# Minibinder against Psychrobacter molybdopterin converting factor subunit 1

The target was molybdopterin converting factor subunit 1 from Psychrobacter, possibly a single domain of it. Proteins of this family are small sulfur carriers in the synthesis of the molybdenum cofactor. The binder was an 88-residue helical minibinder. All structures and outcomes on this page are computer predictions, and none has been checked by experiment.

Target sequence: MTITAQTLDNDNIAKQTKATDSVQVHILYFASLAEAVGQHEEVVSIAPDSTATALYALIQDKYQLTESHHKLRVAVNDDFASWSTVIHDGDWVAFIPPVAGG

Starting binder sequence: DEEEEEDEEVKELFKMIKELLSLLKESRSGKGAKIIIEEMMRLMLRVYIKLYREKEKDPDSRRVRAYLELLHFLQKEFSREMKKLRRR

Predicted structure:
């Protein structure tokens, strides 16, 4: 829609979202997450300035995952990160599921 | 020679992953295994990043394809071991 950016007054972010509409993120899945997703790795597109929490929420919704991010750890570009970490284009993210007894 | 140096680095990373996987297979507890799991994930991320950078330069590289197949195999084995530790 050619007038989307102008007709959505409350949605100046929507123009920004559509014009810069994605950063591409590589995700690694392990153990129960890999089983639930059905893949070892995936490339997804997310809005700019999304946090690791927002990324997981999208994946959780996409695959109907029941595990809360509070029970997981997240790594970004081979280093563990906080869930508030902003994900950038080209980042690699791993979601680390819990292990029994720990 | 640049390709040879990158190849040796990837081989070293795979060696480290295989060694950690062997240690994980011997682990009897989730607490003792946590450090091994975290290092495995760091190393696997590093290998993925390196291989995808090479894939961007040469999308048809036979070597990169073979390394990705090995990495997927080790990732599956790693996931299996993580599940065994979760069996409670």
């Amino acid at each position: 829609m050619t007038i989307t950016a102008q007709t959505l007054d409350n949605d100046n972010i929507a123009k920004q979202t559509k014009a810069t509409d994605s950063v591409q993120v590589h995700i690694l899945y392990f153990a129960s997450l890999a089983e639930a997703v059905g893949q070892h790795e995936e490339v997804v597109s997310i809005a700019p300035d999304s946090t690791a929490t927002a990324l997981y929420a999208l994946i959780q919704d996409k695959y109907q995952l029941t595990e809360s991010h509070h029970k997981l750890r997240v790594a970004v570009n081979d280093d563990f990160a906080s869930w508030s970490t902003v994900i950038h284009d080209g980042d690699w993210v791993a979601f680390i599921p819990p292990v029994a007894g720990g | 020679d640049e390709e040879e140096e990158e190849d040796e680095e990837v081989k070293e990373l795979f060696k480290m992953i295989k060694e950690l996987l062997s240690l994980l297979k011997e682990s009897r507890s989730g607490k003792g295994a946590k450090i091994i799991i975290e290092e495995m994930m760091r190393l696997m991320l590093r290998v993925y990043i390196k291989l995808y950078r090479e894939k961007e330069k040469d999308p048809d590289s036979r070597r990169v394809r073979a390394y990705l197949e090995l990495l997927h195999f080790l990732q599956k084995e790693f996931s299996r071991e993580m599940k065994k530790l979760r069996r409670r």

The site on the target was mostly greasy, with charged residues around it. Leu28, Phe30, Trp92, Ala94, Ile96 and Val99 offered nonpolar surface, while Glu35, Glu41 and Arg73 offered charge. The stretch from Tyr29 to Ala31 also exposed backbone groups able to hydrogen-bond. In the starting model, the binder's helix 2 lay over the nonpolar surface, with Glu38 reaching Arg73 and Tyr52 reaching Glu41. Its helix 3 ran past Phe30, Ala31 and His40, where Gln75 and Ser79 hydrogen-bonded to the target's backbone.

Each candidate below was compared with the parent, meaning the best design at that point.

## 1. M41A

The M41A variant was predicted to bind the target more avidly than the parent, here the starting design. Met41 sat on helix 2 against the target's Phe30 and Ile96. Ala41 still touched both, and the binder's neighboring Leu45 gained contact with the target's Ala75. A likely reason is that the smaller side chain kept the nonpolar contact while taking up less room. The mutation was carried forward, so the parent now had Ala41.

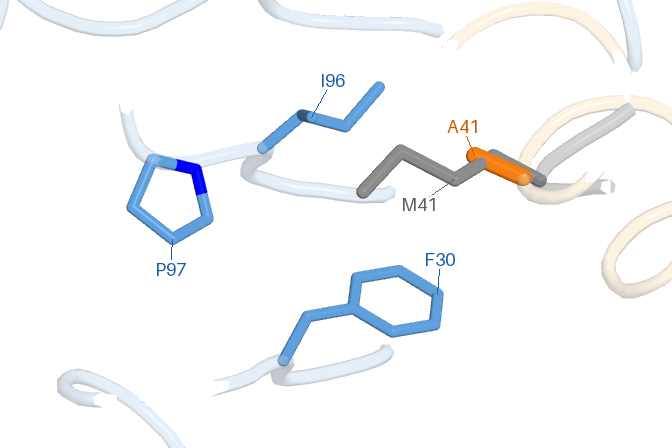
Close-up of M41A with the target's Phe30, Ile96 and Pro97; the old side chain is gray, the new one orange and the target's residues blue. Here and below, any dashes link polar atoms that lie close in one sampled model; only those that persist from model to model count as bonds in the text.

## 2. E38D

When introduced into this binder, E38D was predicted to improve binding to the target. Glu38, on helix 2, had formed a salt bridge with the target's Arg73 and rested against Phe80. Asp38 did both as well. Aspartate has the same negative charge on a side chain one carbon shorter, which may have suited the space better. Not every nearby change was a gain: Arg42 lost a hydrogen bond to the backbone of the target's Asp78, and Ala41 lost its contact with Phe30. The new parent carried both Ala41 and Asp38.

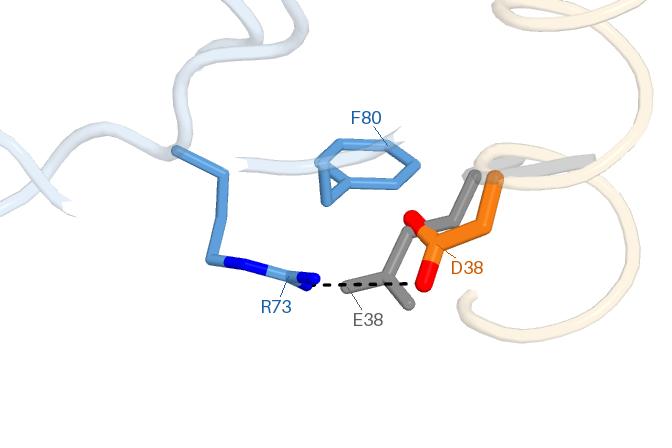
Close-up of E38D with the target's Arg73 and Phe80.

## 3. M44L

Computationally, the binder carrying M44L bound comparably to the parent. Met44 lay on helix 2 against the target's Phe30, and Leu44 touched the same ring. Both side chains are nonpolar and similar in size, so the swap probably changed little there. Elsewhere, the binder's Arg86 lost its salt bridge with the target's Glu67, with no clear predicted cost. The parent stayed as it was.

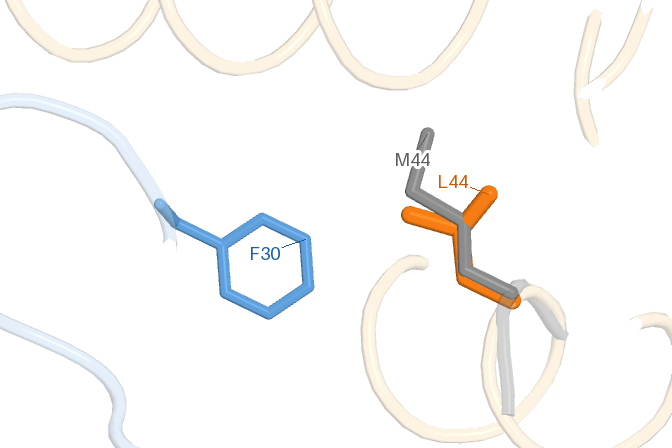
Close-up of M44L with the target's Phe30.

## 4. F78W

The F78W variant was predicted to bind the target far less avidly than the parent. Phe78, on helix 3, rested against the target's Phe30. Trp78 reached more of the target, touching Phe30, Ala31 and Pro97, yet other contacts shifted. Gln75 exchanged its hydrogen bonds to the backbone of Tyr29 and His40 for one to the backbone of Ala31, and Ile37 lost its contact with Val99. Tryptophan's greater bulk may have pushed the surrounding side chains out of place. The mutation was not kept.

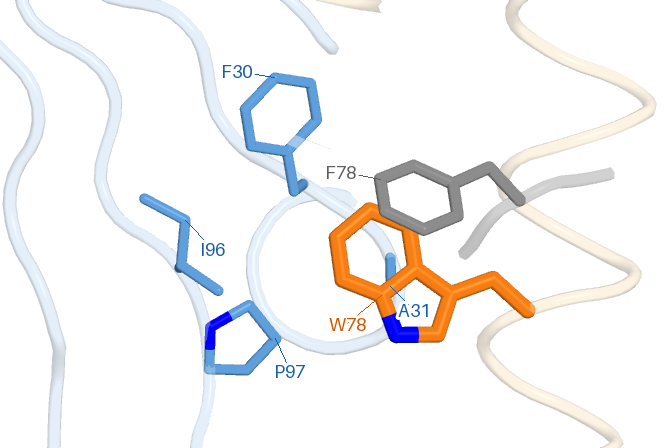
Close-up of F78W with the target's Phe30, Ala31, Ile96 and Pro97.

## 5. K50R

When introduced into this binder, K50R was predicted to impair binding to the target. Lys50 was on helix 2 but had no lasting contact with the target, and neither did Arg50. Both side chains are positively charged, so the overall charge did not change either. The contacts do not explain the loss. The parent was unchanged.

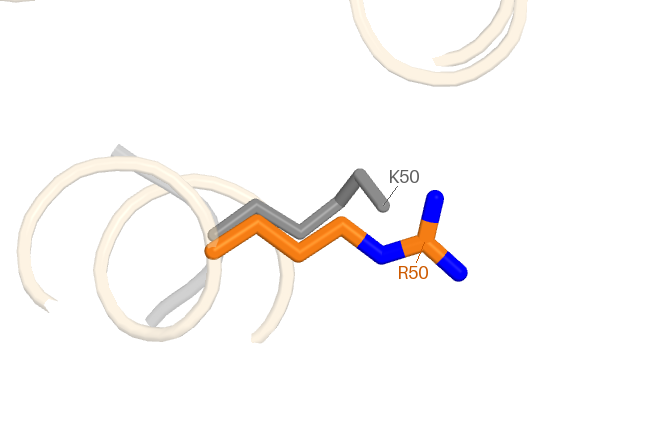
Close-up of K50R, with no target residue close enough to be drawn.

## 6. I37L

Computationally, the binder carrying I37L bound far less favorably than the parent. Ile37, on helix 2, touched the target's Val99, and so did Leu37. The two side chains contain the same atoms but branch at different points, so shape is the likeliest source of the difference. Around them, Arg42 lost its salt bridge with the target's Asp79 and Ile49 lost contact with Asn77, while Arg46 gained a salt bridge with Asp78. Isoleucine stayed in the parent.

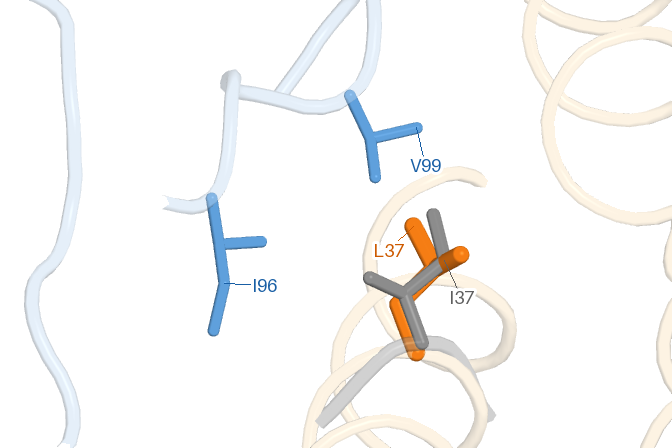
Close-up of I37L with the target's Ile96 and Val99.

## 7. R53K

The R53K variant was predicted to bind the target about as well as the parent. Arg53 lay toward the end of helix 2 and made no steady contact with the target. Lys53 made none either, and it kept the positive charge. A neutral result is what one would expect from such a mild change away from the interface. The parent kept Arg53.

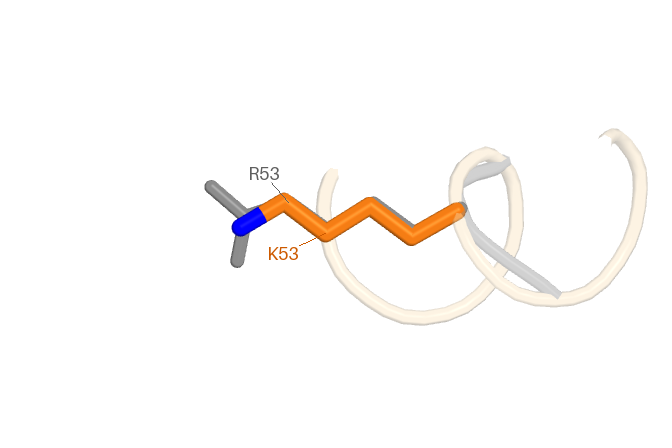
Close-up of R53K, with no target residue close enough to be drawn.

## 8. Q75D

When introduced into this binder, Q75D was predicted to impair binding to the target severely. Gln75, on helix 3, hydrogen-bonded to the backbone of the target's Tyr29 and His40 and rested against Phe30 and His40. Asp75 still touched those two side chains, but its hydrogen bonds now went to the backbone of Ala31 and to His40. The binder's His72 also lost its hydrogen bond to the target's Glu41. Aspartate is shorter than glutamine and negatively charged, and either difference could have upset the original bonding. Glutamine was retained.

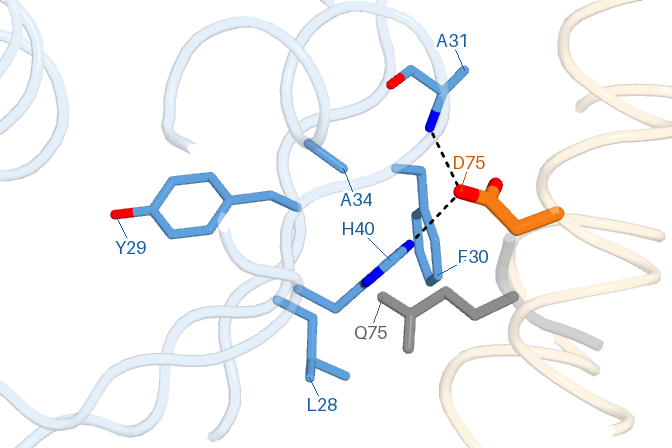
Close-up of Q75D with the target's Leu28, Tyr29, Phe30, Ala31, Ala34 and His40.

## 9. S79M

Computationally, the binder carrying S79M bound far less favorably than the parent. Ser79, on helix 3, made a hydrogen bond to the backbone of the target's Ala31. Met79 touched Ala31 but could not replace that bond, because its side chain is nonpolar. It is also much larger, and Gln75 lost its hydrogen bond to the backbone of Tyr29. Lost polarity and added bulk probably both counted. Serine remained in the parent.

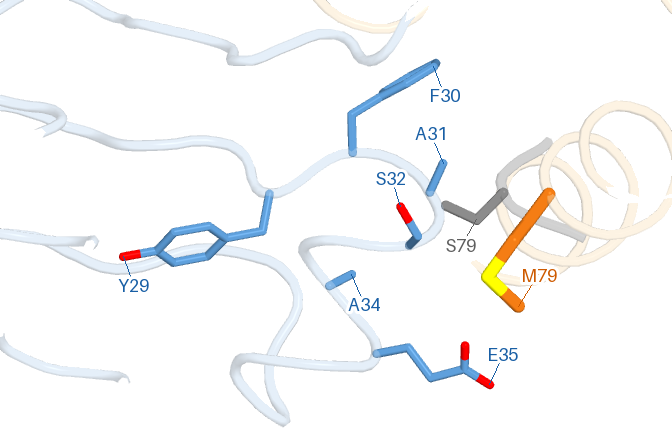
Close-up of S79M with the target's Tyr29, Phe30, Ala31, Ser32, Ala34 and Glu35.

## 10. A41Y

The A41Y variant was predicted to bind the target far less avidly than the parent. Ala41, inherited from the first candidate, touched the target's Ile96. Tyr41 touched Phe30, Phe80 and Ile96, so it gained contact at its own position. In exchange, Gln75 lost its hydrogen bonds to the backbone of Tyr29 and His40, and Tyr48 lost contact with Glu41. The large ring was probably too big for this part of the interface. Alanine stayed.

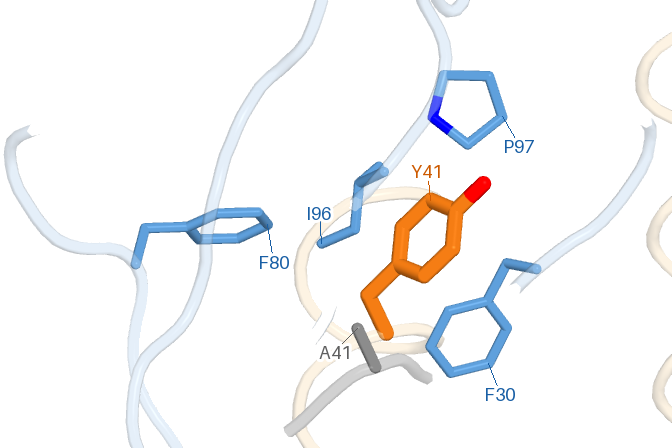
Close-up of A41Y with the target's Phe30, Phe80, Ile96 and Pro97.

## 11. D38S

When introduced into this binder, D38S was predicted to impair binding to the target severely. Asp38 held the target's Arg73 through a salt bridge and rested against Phe80. Ser38 kept the contact with Phe80 and hydrogen-bonded to Arg73, but it carries no charge. Losing the attraction between opposite charges is the likely reason for the drop. The parent kept Asp38.

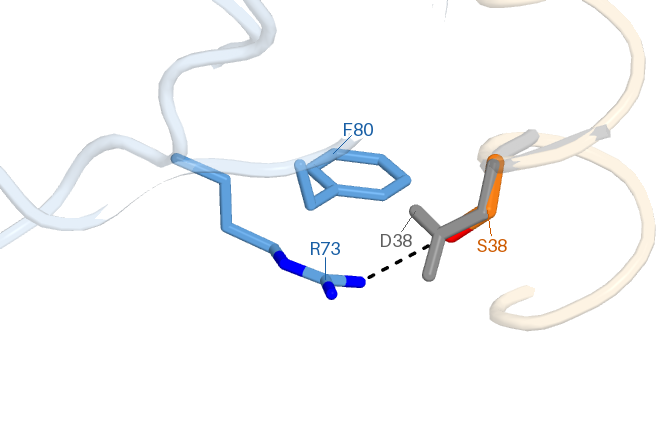
Close-up of D38S with the target's Arg73 and Phe80.

## 12. R87L

Computationally, the binder carrying R87L bound comparably to the parent. Arg87, near the end of helix 3, made only a marginal contact with the target's Gly102. Leu87 made no steady contact at all. Replacing a charged side chain with a nonpolar one therefore seemed to matter little here, probably because so little rested on it. The mutation was not adopted.

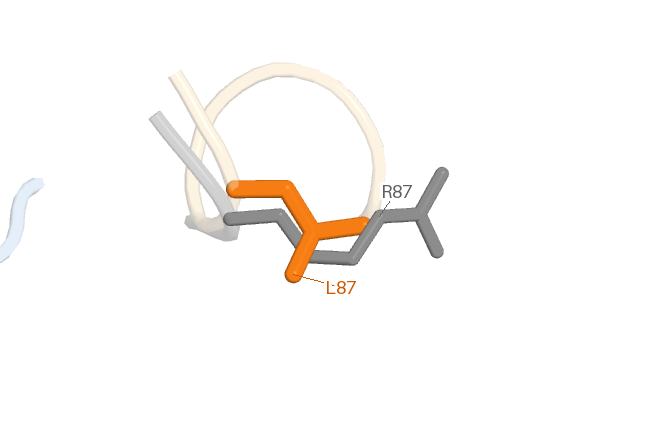
Close-up of R87L, with no target residue close enough to be drawn.

## 13. K83N

The K83N variant was predicted to bind the target about as well as the parent. Lys83, on helix 3, touched the target's Ala31 and formed a salt bridge with Glu35. Asn83 touched Ala31 too, and met Glu35 with a hydrogen bond instead. A polar, uncharged partner was apparently enough for Glu35. Lysine stayed in the parent.

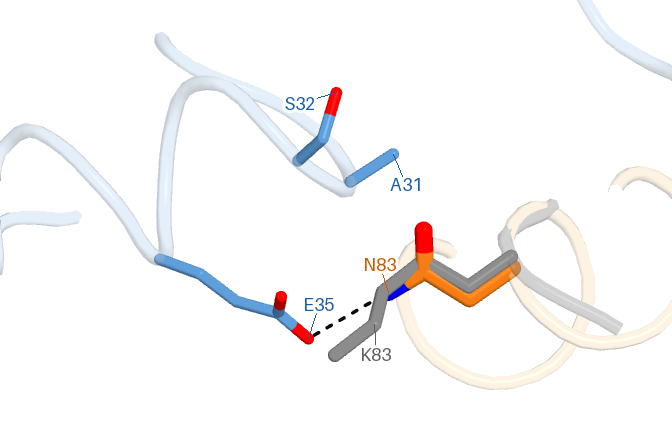
Close-up of K83N with the target's Ala31, Ser32 and Glu35.

## 14. D38P

When introduced into this binder, D38P was predicted to impair binding to the target severely. Asp38 supplied the salt bridge to the target's Arg73 from within helix 2. With Pro38, the model could not place the binder on the target with confidence, so there were no new contacts to compare. Proline has no charge to offer Arg73 and tends to disrupt helices, and either could account for the result. Asp38 was kept.

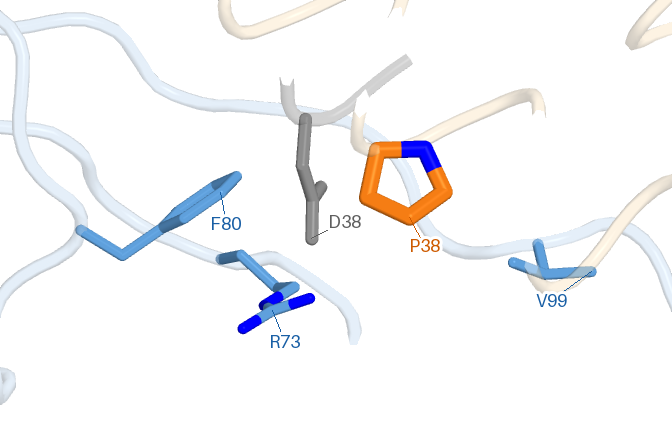
Close-up of D38P with the target's Arg73, Phe80 and Val99.

## 15. R87K

Computationally, the binder carrying R87K bound less favorably than the parent. Arg87 had only its marginal contact with the target's Gly102, and Lys87 had no steady contact. The positive charge was preserved, and Arg46 even gained a salt bridge with the target's Asp78. Since Leu87 had cost nothing clear, neither the lost contact nor the charge explains this result. Arginine stayed.

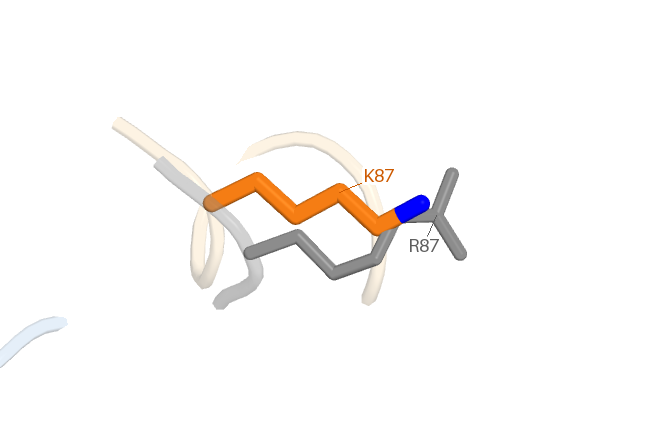
Close-up of R87K, with no target residue close enough to be drawn.

## 16. L85V

The L85V variant was predicted to bind the target about as well as the parent. Leu85, on helix 3, only grazed the target's Val99, and Val85 did the same. Both side chains are nonpolar, and the slightly smaller one seems to have served equally well at this light contact. Arg86 lost its salt bridge with the target's Glu67, again without a clear predicted penalty. The mutation was not carried forward.

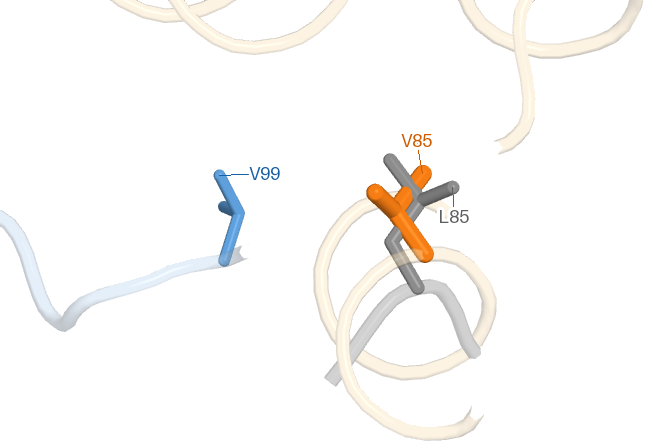
Close-up of L85V with the target's Val99.

## Final design

The best design overall was the parent set by the second candidate, the starting binder with M41A and E38D. It was predicted to bind far better than the starting design, and its modelled interface was confident.

Final binder sequence: DEEEEEDEEVKELFKMIKELLSLLKESRSGKGAKIIIDEMARLMLRVYIKLYREKEKDPDSRRVRAYLELLHFLQKEFSREMKKLRRR

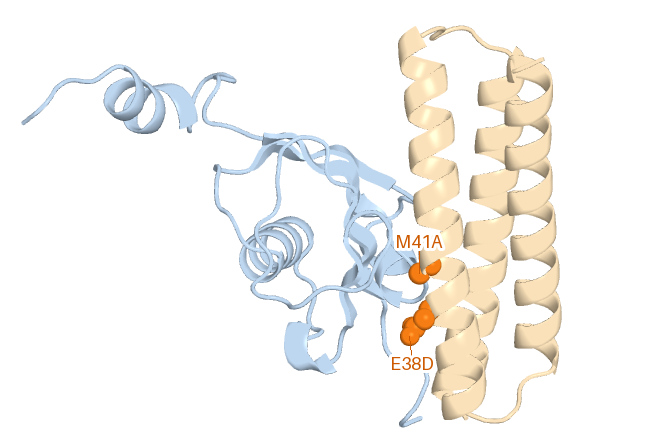
The whole final complex, with the target pale blue, the binder pale orange and the side chains that differ from the start shown as orange spheres.

## What this target wants from a binder

The predictions favor an acidic side chain at position 38, facing the target's Arg73. Aspartate did better than glutamate, while serine and proline did much worse. Position 41, against Ile96, favors a small nonpolar residue: alanine beat methionine, and tyrosine was far worse despite touching more of the target.

Along the rest of helix 2, isoleucine is favored over leucine at position 37, near Val99. Position 44 accepts either methionine or leucine against Phe30. Leu45, Tyr48, Ile49 and Tyr52 cover much of the surface around Leu28, Glu41 and Trp92, but they were never varied, so their importance is only inferred from the model.

On helix 3, the predictions favor Gln75 and Ser79, whose side chains hydrogen-bond to the target's backbone between Tyr29 and His40. Phenylalanine is favored over tryptophan at position 78. Position 83 needs only a polar partner for Glu35, since lysine and asparagine came out alike.

The main things to avoid are added bulk at positions 41, 78 and 79, loss of negative charge at 38, and an acidic residue at 75. More contact did not reliably mean better predicted binding. Positions with little or no contact were not always neutral either: K50R and R87K both scored worse for reasons the contacts do not show.